Side-chain swaps in a nanobody against Euplotes crassus replication factor A protein 3

The target is replication factor A protein 3 from Euplotes crassus. The site combines a partly hydrophobic helical surface, strands bearing charged and polar side chains, and several loops, one of them near the N-terminus.

Target sequence: MSEEASRELFTPVLKEHLNDFSSSNVIFVGKVKSNDGRTLTLTDSNEDEVSITDFNGDSNITGFVEIRGVSSSDSSIEFKDITQYNSDFNLNQYEDMLKYGHKMNKDCLLP

The binder is a nanobody (VHH) of 113 residues, with three variable loops, CDR1 to CDR3, set in a framework.

Starting design: DVQLQASGGGSVQAGGSLRLSCVASQNISRFFAVGWYRQVPGSQRERVALIFGSGIDYAGSVEGRFTISRDNAKNSIYLQMNNLKPEDSAVYYCRADAYLAYWGQGTQVTVSS

Co-folded model of the target and the binder:
Amino acid sequence: MSEEASRELFTPVLKEHLNDFSSSNVIFVGKVKSNDGRTLTLTDSNEDEVSITDFNGDSNITGFVEIRGVSSSDSSIEFKDITQYNSDFNLNQYEDMLKYGHKMNKDCLLP
Amino acid sequence: DVQLQASGGGSVQAGGSLRLSCVASQNISRFFAVGWYRQVPGSQRERVALIFGSGIDYAGSVEGRFTISRDNAKNSIYLQMNNLKPEDSAVYYCRADAYLAYWGQGTQVTVSS
């Protein structure tokens, strides 16, 4: 198998984890609030905002999206890639499962 | 490290069925989310189906035709694809999310009209 095809690994995170993962590759799922052409703004289920900087995707992106990028602050991610989710995606349930996973992570989810 | 081995792709005529399988090198009960994604060359990767806890989410284009499942005893994730259409043709990737998100190698699905 080619290891180069899987070299870049990302950690799924909530907004509350962004600062702990500064300069690391992260996955963040949120609802699109606005897009000014270079910055995509997402909200989590608490309506807290995360800014996706250097965004170069479709200006008409709406709904729920998954962002892969580099955490750059407690509320910002430098854009690398995006995946569109369905408009009826259950963000609350997803975040609850991820919260549980990170809580157990100290002993169970870490490599 | 975690490795995911996807299989079950192939060529099928429209209206047919395929079942994709993904076997993990570790106990899949450790993953908070598992899913299937697909990609046509030149396009961005699309989420097809995702299991997270008791929740399951499908892309609208496959709902009612595809079923994702997991079997923790076999360390396996499945995608049953029924009533396949030419637009379902793509490379399909399984993914499992823990501390890191892990991708399987793709398996090609080709649906001819």
């Amino acid at each position: 198998m080619s290891e180069e095809a899987s070299r870049e690994l990302f950690t799924p995170v909530l907004k509350e984890h962004l600062n702990d993962f500064s300069s690391s590759n992260v996955i963040f799922v949120g609802k699109v609030k606005s897009n000014d052409g270079r910055t995509l703004t997402l909200t989590d289920s608490n309506e807290d905002e995360v800014s996706i900087t250097d965004f170069n995707g479709d200006s008409n992106i709406t709904g729920f999206v998954e962002i892969r990028g580099v955490s750059s602050s407690d509320s910002s991610i430098e854009f690398k890639d995006i995946t569109q989710y369905n408009s009826d995606f259950n963000l609350n349930q997803y975040e609850d499962m991820l919260k549980y996973g990170h809580k157990m992570n100290k002993d169970c989810l870490l490599p | 490290d975690v490795q995911l081995q996807a299989s079950g792709g192939g060529s099928v005529q429209a209206g047919g069925s395929l079942r994709l399988s993904c076997v993990a090198s570790q106990n899949i009960s450790r993953f908070f989310a598992v899913g299937w994604y697909r990609q046509v060359p030149g396009s961005q990767r699309e989420r097809v189906a995702l299991i997270f806890g008791s929740g399951i989410d499908y892309a609208g284009s496959v709902e009612g035709r595809f079923t994702i499942s997991r079997d923790n005893a076999k360390n396996s994730i499945y995608l049953q694809m029924n009533n396949l259409k030419p637009e379902d043709s793509a490379v399909y990737y399984c993914r499992a999310d823990a501390y890191l998100a892990y991708w399987g190698q793709g398996t090609q699905v080709t649906v001819s009209s």

Residues are numbered sequentially along each chain, not by an antibody scheme. All structures and outcomes here are predictions from a model, and none has been checked by experiment. Each trial makes its swaps in the working design, the best binder up to that point.

1. The binder takes glutamate in place of Arg30 in CDR1 and leucine in place of Ala59 in CDR2. Arg30 only grazes the target's Cys108, Leu109 and Leu110, and Ala59 just reaches target Asn86. The modelled interface is essentially unchanged, and the starting sequence remains the working design. Neither new side chain makes a lasting contact, and binder Glu63 no longer sits near the like-charged target Asp88. Both positions appear peripheral, which may be why this pair is tolerated.

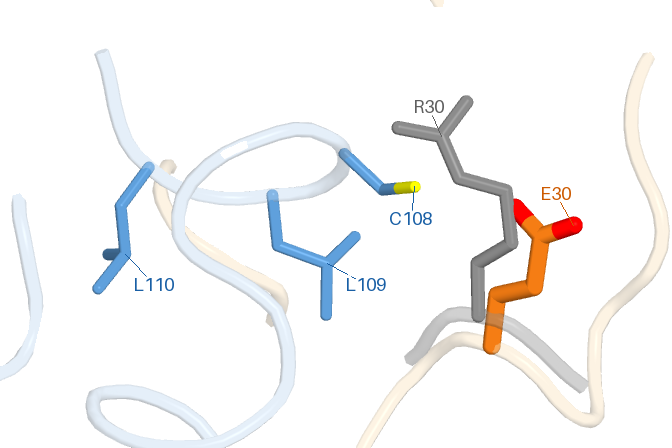
Glutamate in place of Arg30 near target Cys108, Leu109 and Leu110, with the old side chain gray, the new one orange and target residues blue. Dashes in these pictures mark polar contacts in a single prediction; only those that persist from model to model count as bonds in the text.

2. This trial puts leucine in place of Arg30 and tyrosine in place of Arg95. Arg30 skims the target's C-terminal tail, while Arg95, in CDR3, forms a salt bridge with target Glu66 close to the positively charged target Arg68. The modelled interface deteriorates sharply. The variant has no reliable placement on the target, so its contacts cannot be read. Losing the salt bridge is a plausible cause, although a hydrophobic residue at position 30 may also contribute.

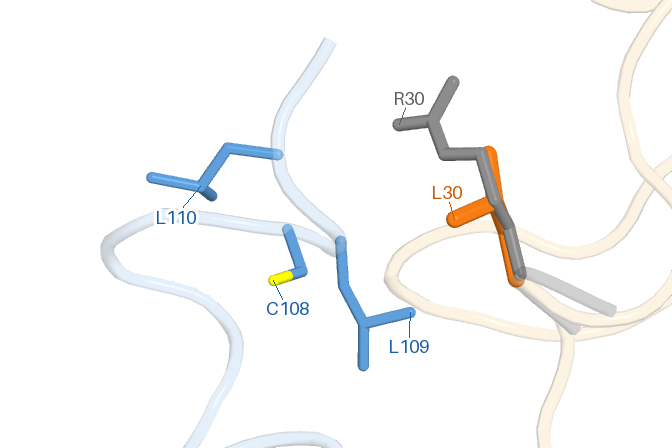
Leucine in place of Arg30, overlaid on the earlier pose beside target Cys108, Leu109 and Leu110.

3. The swaps are tyrosine in place of Phe32 in CDR1 and proline in place of Leu100 in CDR3. Phe32 nestles among the target's Pro12, Tyr94, Met97 and Leu98, and Leu100 rests against target Leu9. The modelled interface deteriorates greatly, and the binder's position becomes uncertain. A hydroxyl may be costly to bury in that nonpolar pocket. Proline could also distort the neighbouring backbone, where binder Tyr99 and Ala101 hydrogen-bond to target Thr11 and Phe10.

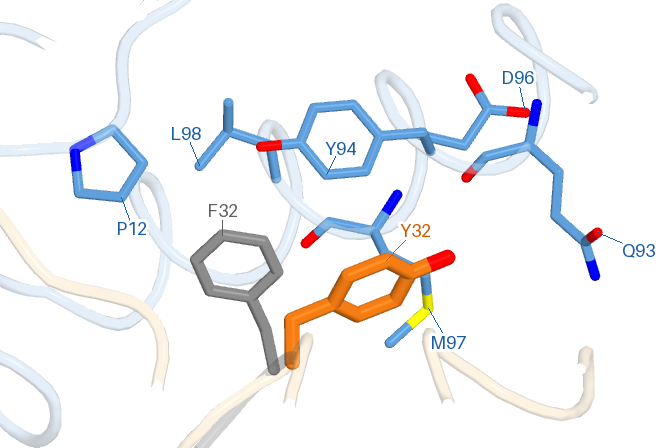
Tyrosine in place of Phe32, overlaid on the earlier pose among target Pro12, Tyr94, Met97 and Leu98.

4. Leucine goes in place of Asp57 in CDR2, and asparagine in place of Tyr99 in CDR3. Asp57 lies against target Phe89, near the like-charged target Asp88. Tyr99 makes a backbone hydrogen bond with target Thr11 and touches target Phe21, Asn105 and Leu110. The modelled interface deteriorates severely, leaving no dependable arrangement of the two chains. Any relief of charge repulsion seems to be outweighed, perhaps by the loss of the aromatic ring.

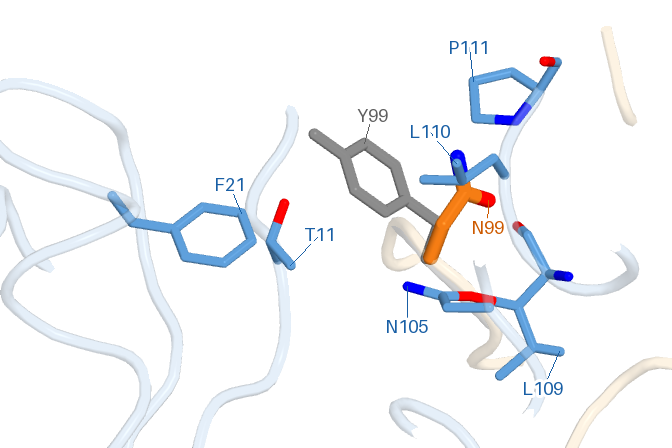
Asparagine in place of Tyr99, overlaid on the earlier pose with target Thr11, Phe21, Asn105 and Leu110.

5. CDR2 receives threonine in place of Gly53 and glycine in place of Asp57. Gly53 brushes target Met97, and Asp57 sits by target Asp88 and Phe89. There is a large deterioration in the modelled interface, and no trustworthy complex emerges. A branched side chain may not fit at position 53, while glycine at 57 removes the side chain that meets Phe89 and could loosen the loop.

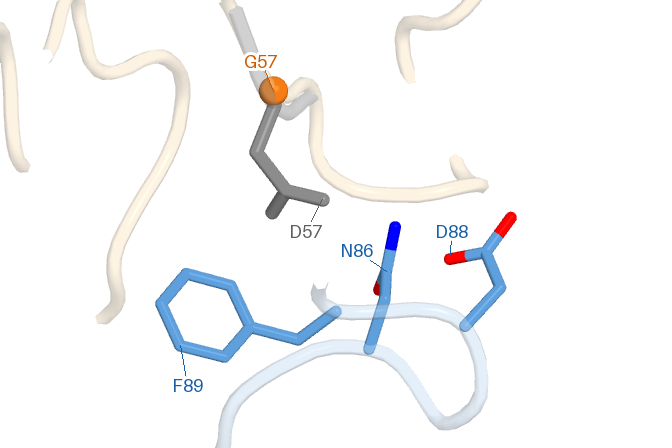
Glycine in place of Asp57, overlaid on the earlier pose near target Asn86, Asp88 and Phe89.

6. The binder takes leucine in place of Gly53, at the edge of target Met97, and methionine in place of Tyr99, which meets target Thr11, Phe21, Asn105 and Leu110. The modelled interface deteriorates steeply, with no settled binding geometry. Both trials that add a side chain at position 53 fare badly, which suggests limited room there, but each includes a second swap. Flexible methionine may also be a poor substitute for a flat ring.

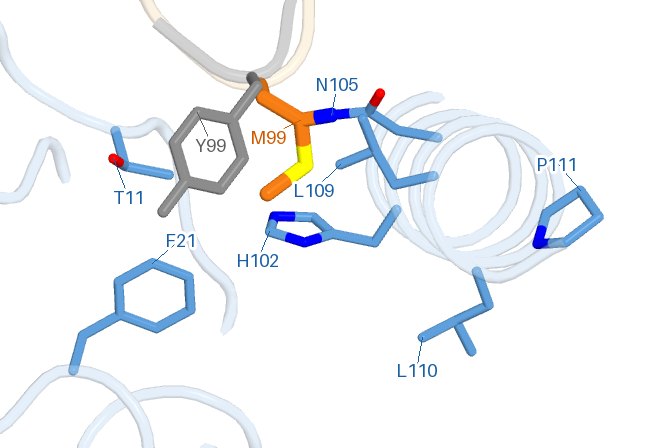
Methionine in place of Tyr99, shown with target Thr11, Phe21, His102, Asn105 and Leu110.

7. This trial puts isoleucine in place of Gly55 and aspartate in place of Ala59, both in CDR2. The old residues make only glancing contact, with target Gln93 and Asn86 respectively. The modelled interface improves, and both swaps enter the working design. Ile55 now lies against Gln93, while Asp59 has no steady partner. In the binder's framework, Tyr37 gains contact with target Thr83 and Arg47 hydrogen-bonds to target Asn86. Binder Ser54 loses its hydrogen bond to Gln93, and binder Glu63 is no longer close to target Asp88. Added packing at position 55 may help, but an indirect effect of Asp59 is also possible.

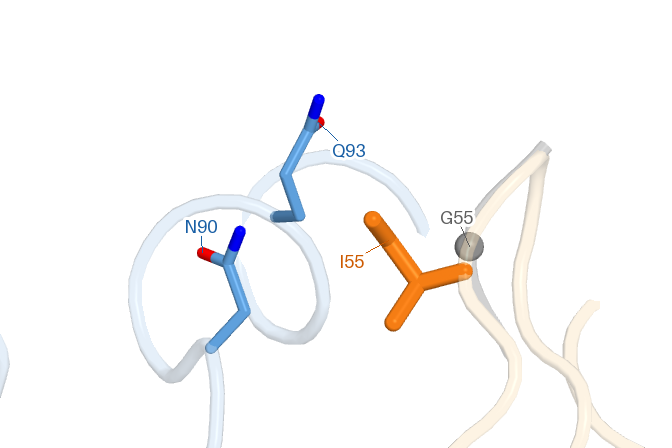
Isoleucine in place of Gly55, beside target Asn90 and Gln93.

8. The swaps are arginine in place of Ile55 and phenylalanine in place of Tyr58 in CDR2. Ile55 leans on target Gln93, and Tyr58 at this stage only skims target Asn86. The modelled interface deteriorates markedly. Arg55 reaches both Asn90 and Gln93 of the target, and Phe58 keeps the light touch on Asn86, so the contacts do not explain the loss.

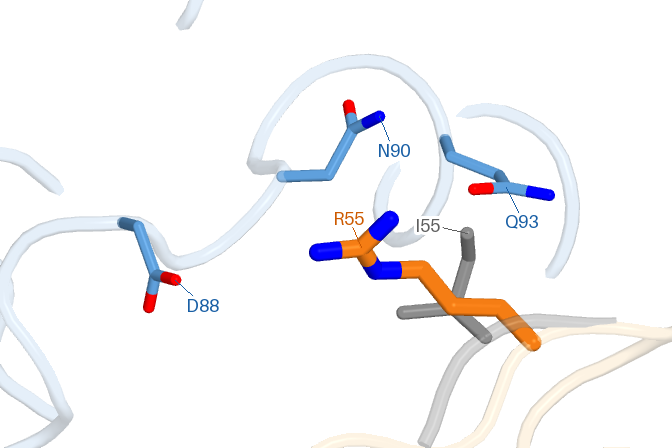
Arginine in place of Ile55, near target Asp88, Asn90 and Gln93.

9. Isoleucine goes in place of Arg30 and also in place of Leu100. Arg30 has no persistent target contact in the working design, and Leu100 rests on target Leu9. The modelled interface deteriorates sharply, and the binder cannot be placed with confidence. The old contacts offer little explanation. Trading a charged CDR1 residue for a hydrophobic one could matter, as could branching near the CDR3 backbone, and this pair does not separate the two.

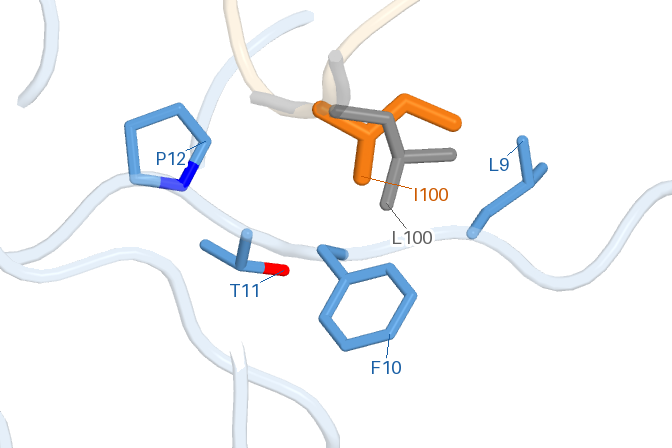
Isoleucine in place of Leu100, overlaid on the earlier pose along target Leu9 to Pro12.

10. The binder takes tryptophan in place of Phe52 in CDR2 and valine in place of Tyr99. Phe52 fits against the target's Phe89, Gln93 and Tyr94, while Tyr99 contacts target Phe21 and bonds through the backbone to target Thr11. A severe deterioration of the modelled interface follows, with no credible placement. Tryptophan may be too bulky for its space, and valine is probably too short to reach Phe21.

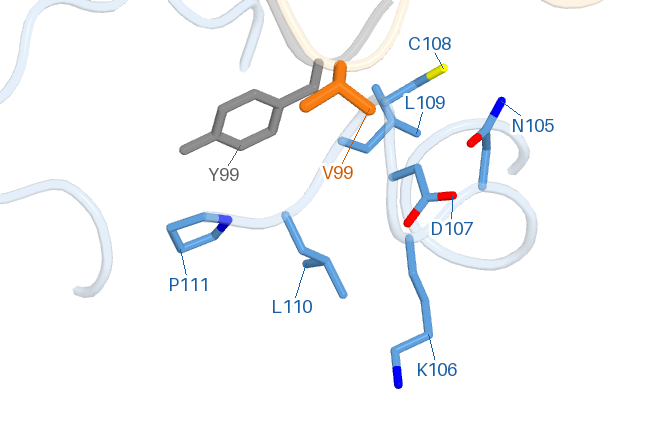
Valine in place of Tyr99, overlaid on the earlier pose near target Asn105 to Pro111.

11. This trial puts leucine in place of Phe52 and phenylalanine in place of Tyr99. Phe52 touches target Phe89, Gln93 and Tyr94, and Tyr99 engages target Thr11 and Phe21. The modelled interface deteriorates greatly. Phe99 keeps both contacts. Leu52 retains Gln93 and Tyr94 but exchanges Phe89 for target Met97, and binder Asp57 loses Phe89 too. Uncovering that ring is a likely cost, although the missing tyrosine hydroxyl may also count.

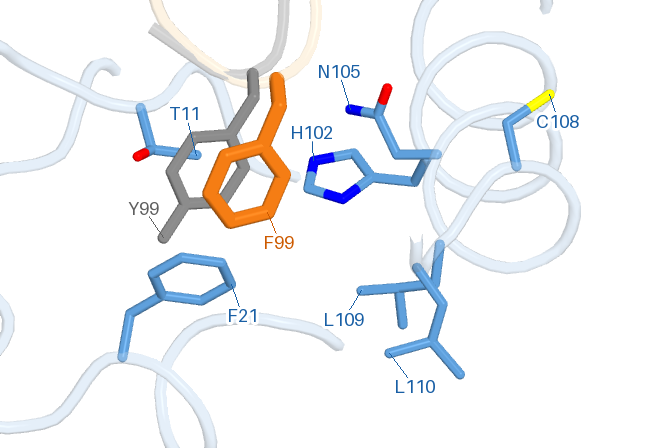
Phenylalanine in place of Tyr99, with target Thr11, Phe21, His102 and Asn105.

12. Leucine in place of Phe52 is now paired with glycine in place of Ala98 in CDR3. Phe52 sits on target Phe89, Gln93 and Tyr94, and Ala98 grazes target Pro12. The modelled interface deteriorates, though less than in trial 11. Binder Leu52 again trades target Phe89 for Met97, and binder Asp57 loses Phe89, which binder Arg47 now touches. Gly98 brushes target Pro12 and Cys108. The repeated pattern suggests that leucine cannot stand in for the ring, with the accompanying swap affecting the size of the loss.

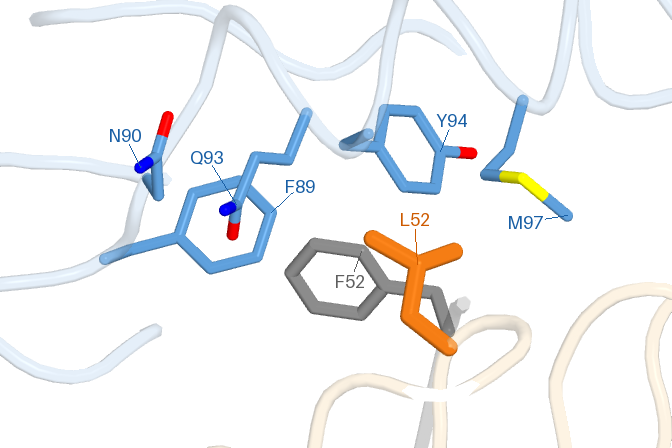
Leucine in place of Phe52, among target Phe89, Gln93, Tyr94 and Met97.

13. CDR3 receives histidine in place of Arg95, the salt-bridge partner of target Glu66, and glutamine in place of Tyr99, which meets target Thr11 and Phe21. The modelled interface deteriorates heavily, and no convincing pose remains. Histidine is shorter than arginine and mostly neutral, and glutamine has no ring, so the variant probably gives up both a charge pair and aromatic packing.

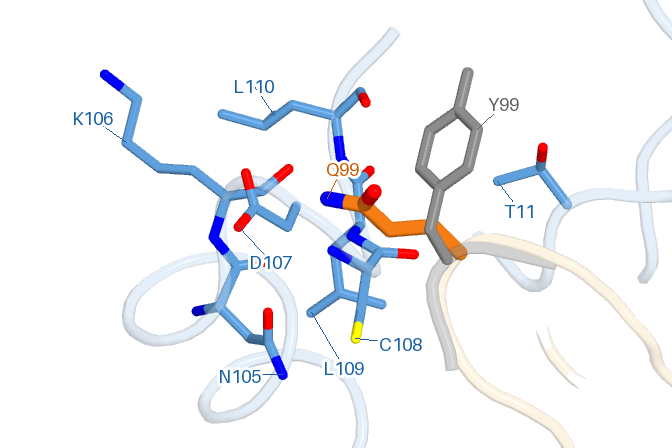
Glutamine in place of Tyr99, overlaid on the earlier pose with target Thr11 and Asn105 to Leu110.

14. The swaps are asparagine in place of Asp57 and the original alanine in place of Asp59. Asp57 touches target Phe89 near the negative target Asp88, and Asp59 has no regular contact. The modelled interface deteriorates steeply. Yet Asn57 keeps Phe89 and hydrogen-bonds to both the side chain and backbone of Asp88, so the local contacts do not account for the result. Ala59 finds no steady partner, while binder Glu63 returns to the vicinity of Asp88. That repulsion may contribute, and Asp59 may have an indirect role.

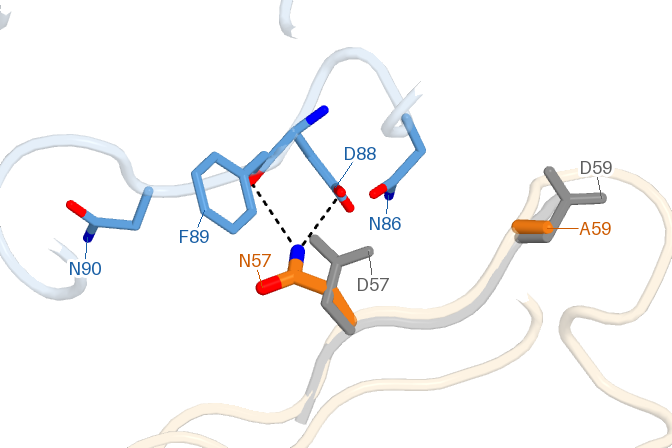
Asparagine in place of Asp57 and alanine in place of Asp59, near target Asn86, Asp88, Phe89 and Asn90.

15. Valine goes in place of Phe32, and asparagine in place of Leu100. Phe32 occupies the pocket of target Pro12, Tyr94, Met97 and Leu98, and Leu100 adjoins target Leu9. The modelled interface deteriorates by a wide margin, leaving the binder without a well-defined position. Valine probably underfills the pocket, and a polar amide is likely a poor partner for Leu9.

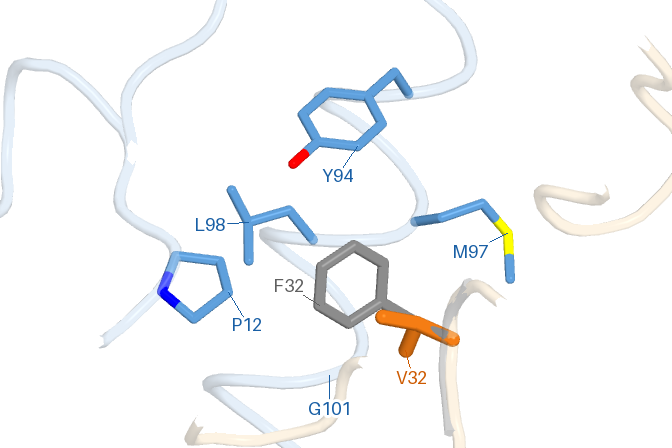
Valine in place of Phe32, overlaid on the earlier pose among target Pro12, Tyr94, Met97, Leu98 and Gly101.

16. The binder takes glutamate in place of Phe32 and valine in place of Phe52. Together these rings cover the target's Pro12, Phe89, Gln93, Tyr94, Met97 and Leu98. The modelled interface deteriorates severely, and the chains have no reliable fit. The likely reason is that the pair removes much of the nonpolar packing while bringing a charge to a hydrophobic patch.

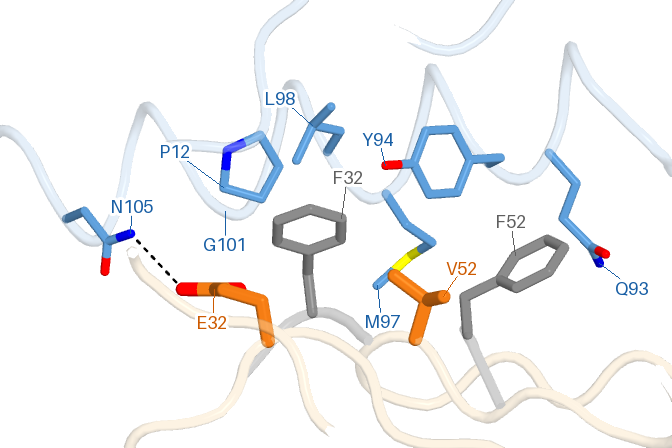
Valine in place of Phe52 and glutamate in place of Phe32, with target Pro12, Gln93, Tyr94, Met97 and Leu98.

17. CDR3 receives glycine in place of Ala98, which just reaches target Pro12, and isoleucine in place of Leu100, which rests on target Leu9. The modelled interface improves, and the working design takes both swaps. Gly98 and Ile100 keep those same contacts, while binder Tyr99, between them, gains target His102. Glycine may let the loop settle around the branched isoleucine. Each swap also appears in a losing pair, in trials 9 and 12, so neither can be credited alone.

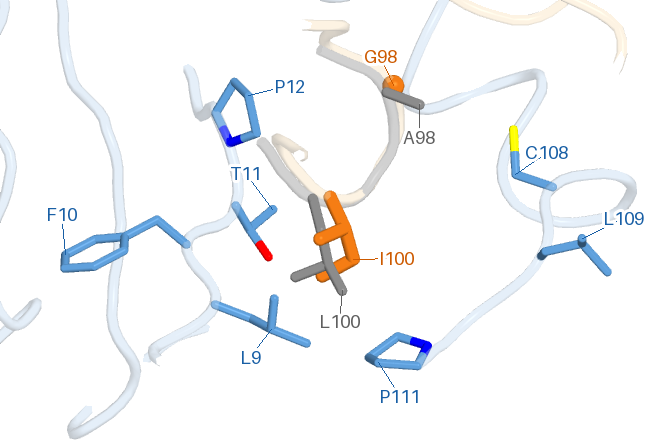
Isoleucine in place of Leu100 and glycine in place of Ala98, near target Leu9 to Pro12 and Cys108.

18. This trial puts lysine in place of Gln26 in CDR1 and tryptophan in place of Phe52. Gln26 has no lasting target contact, and Phe52 now lies against target Phe89, Asn90, Gln93 and Tyr94. The modelled interface deteriorates sharply. Trp52 exchanges Asn90 for target Met97, and binder Arg47 and Tyr102 gain target Phe89 and Leu9 respectively. However, binder Phe32 loses Tyr94, binder Tyr37 loses its hydrogen bond to target Glu66, and binder Arg45 loses its backbone hydrogen bond to target Thr83. The larger ring plausibly shifts the whole binder, though an effect of Lys26 is not excluded.

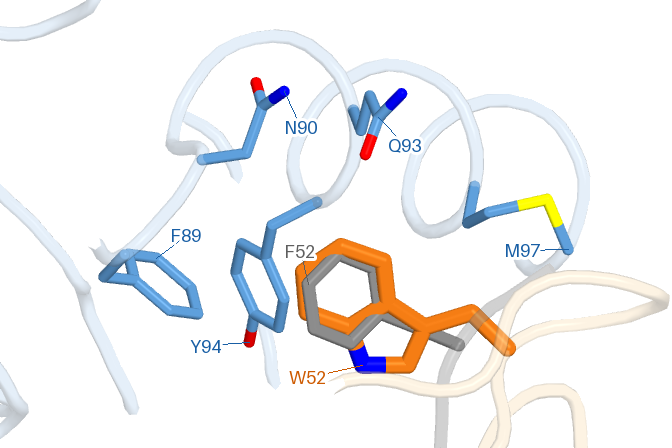
Tryptophan in place of Phe52, among target Phe89, Asn90, Gln93, Tyr94 and Met97.

The best design overall comes from trial 17 and carries Ile55, Asp59, Gly98 and Ile100. Its modelled interface improves on that of the starting design and is predicted with moderate confidence.

Final design: DVQLQASGGGSVQAGGSLRLSCVASQNISRFFAVGWYRQVPGSQRERVALIFGSIIDYDGSVEGRFTISRDNAKNSIYLQMNNLKPEDSAVYYCRADGYIAYWGQGTQVTVSS

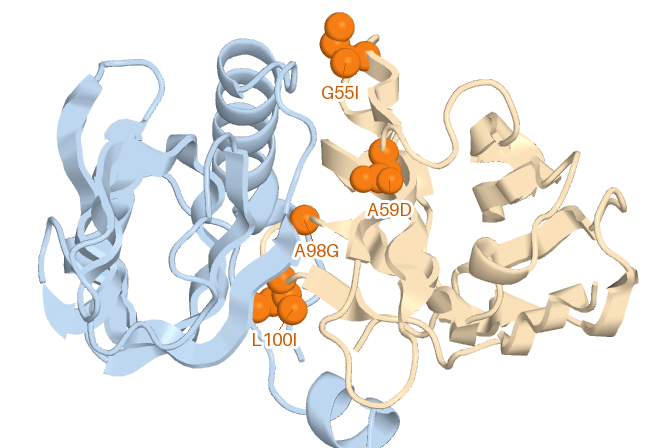
The whole final complex, with the target pale blue, the binder pale orange and the side chains that differ from the start as orange spheres.

The predictions favor a binder that covers the target's helical patch with two phenylalanines: Phe32 among target Pro12, Tyr94, Met97 and Leu98, and Phe52 against target Phe89, Gln93 and Tyr94. Binder Ile55 extends that packing at Gln93. In CDR3 they favor Arg95 for the salt bridge to target Glu66, Tyr99 against target Phe21 and His102, and a hydrophobic residue at 100 on target Leu9, best seen as Ile100 together with Gly98. Backbone hydrogen bonds to target Phe10, Thr11, Thr83 and Asn86 complete the interface, along with binder Tyr37 bonding to target Glu66 and Tyr85.

Because all swaps come in pairs, the cautions about single positions are inferences. The predictions argue against resizing either phenylalanine or making position 32 polar, replacing Arg95 or Tyr99, enlarging Gly53, and placing arginine at 55, proline or asparagine at 100, or a hydrophobic residue at 30. They also favor keeping the binder's Asp57 and Asp59, even though one sits near a like charge and the other has no steady contact with the target.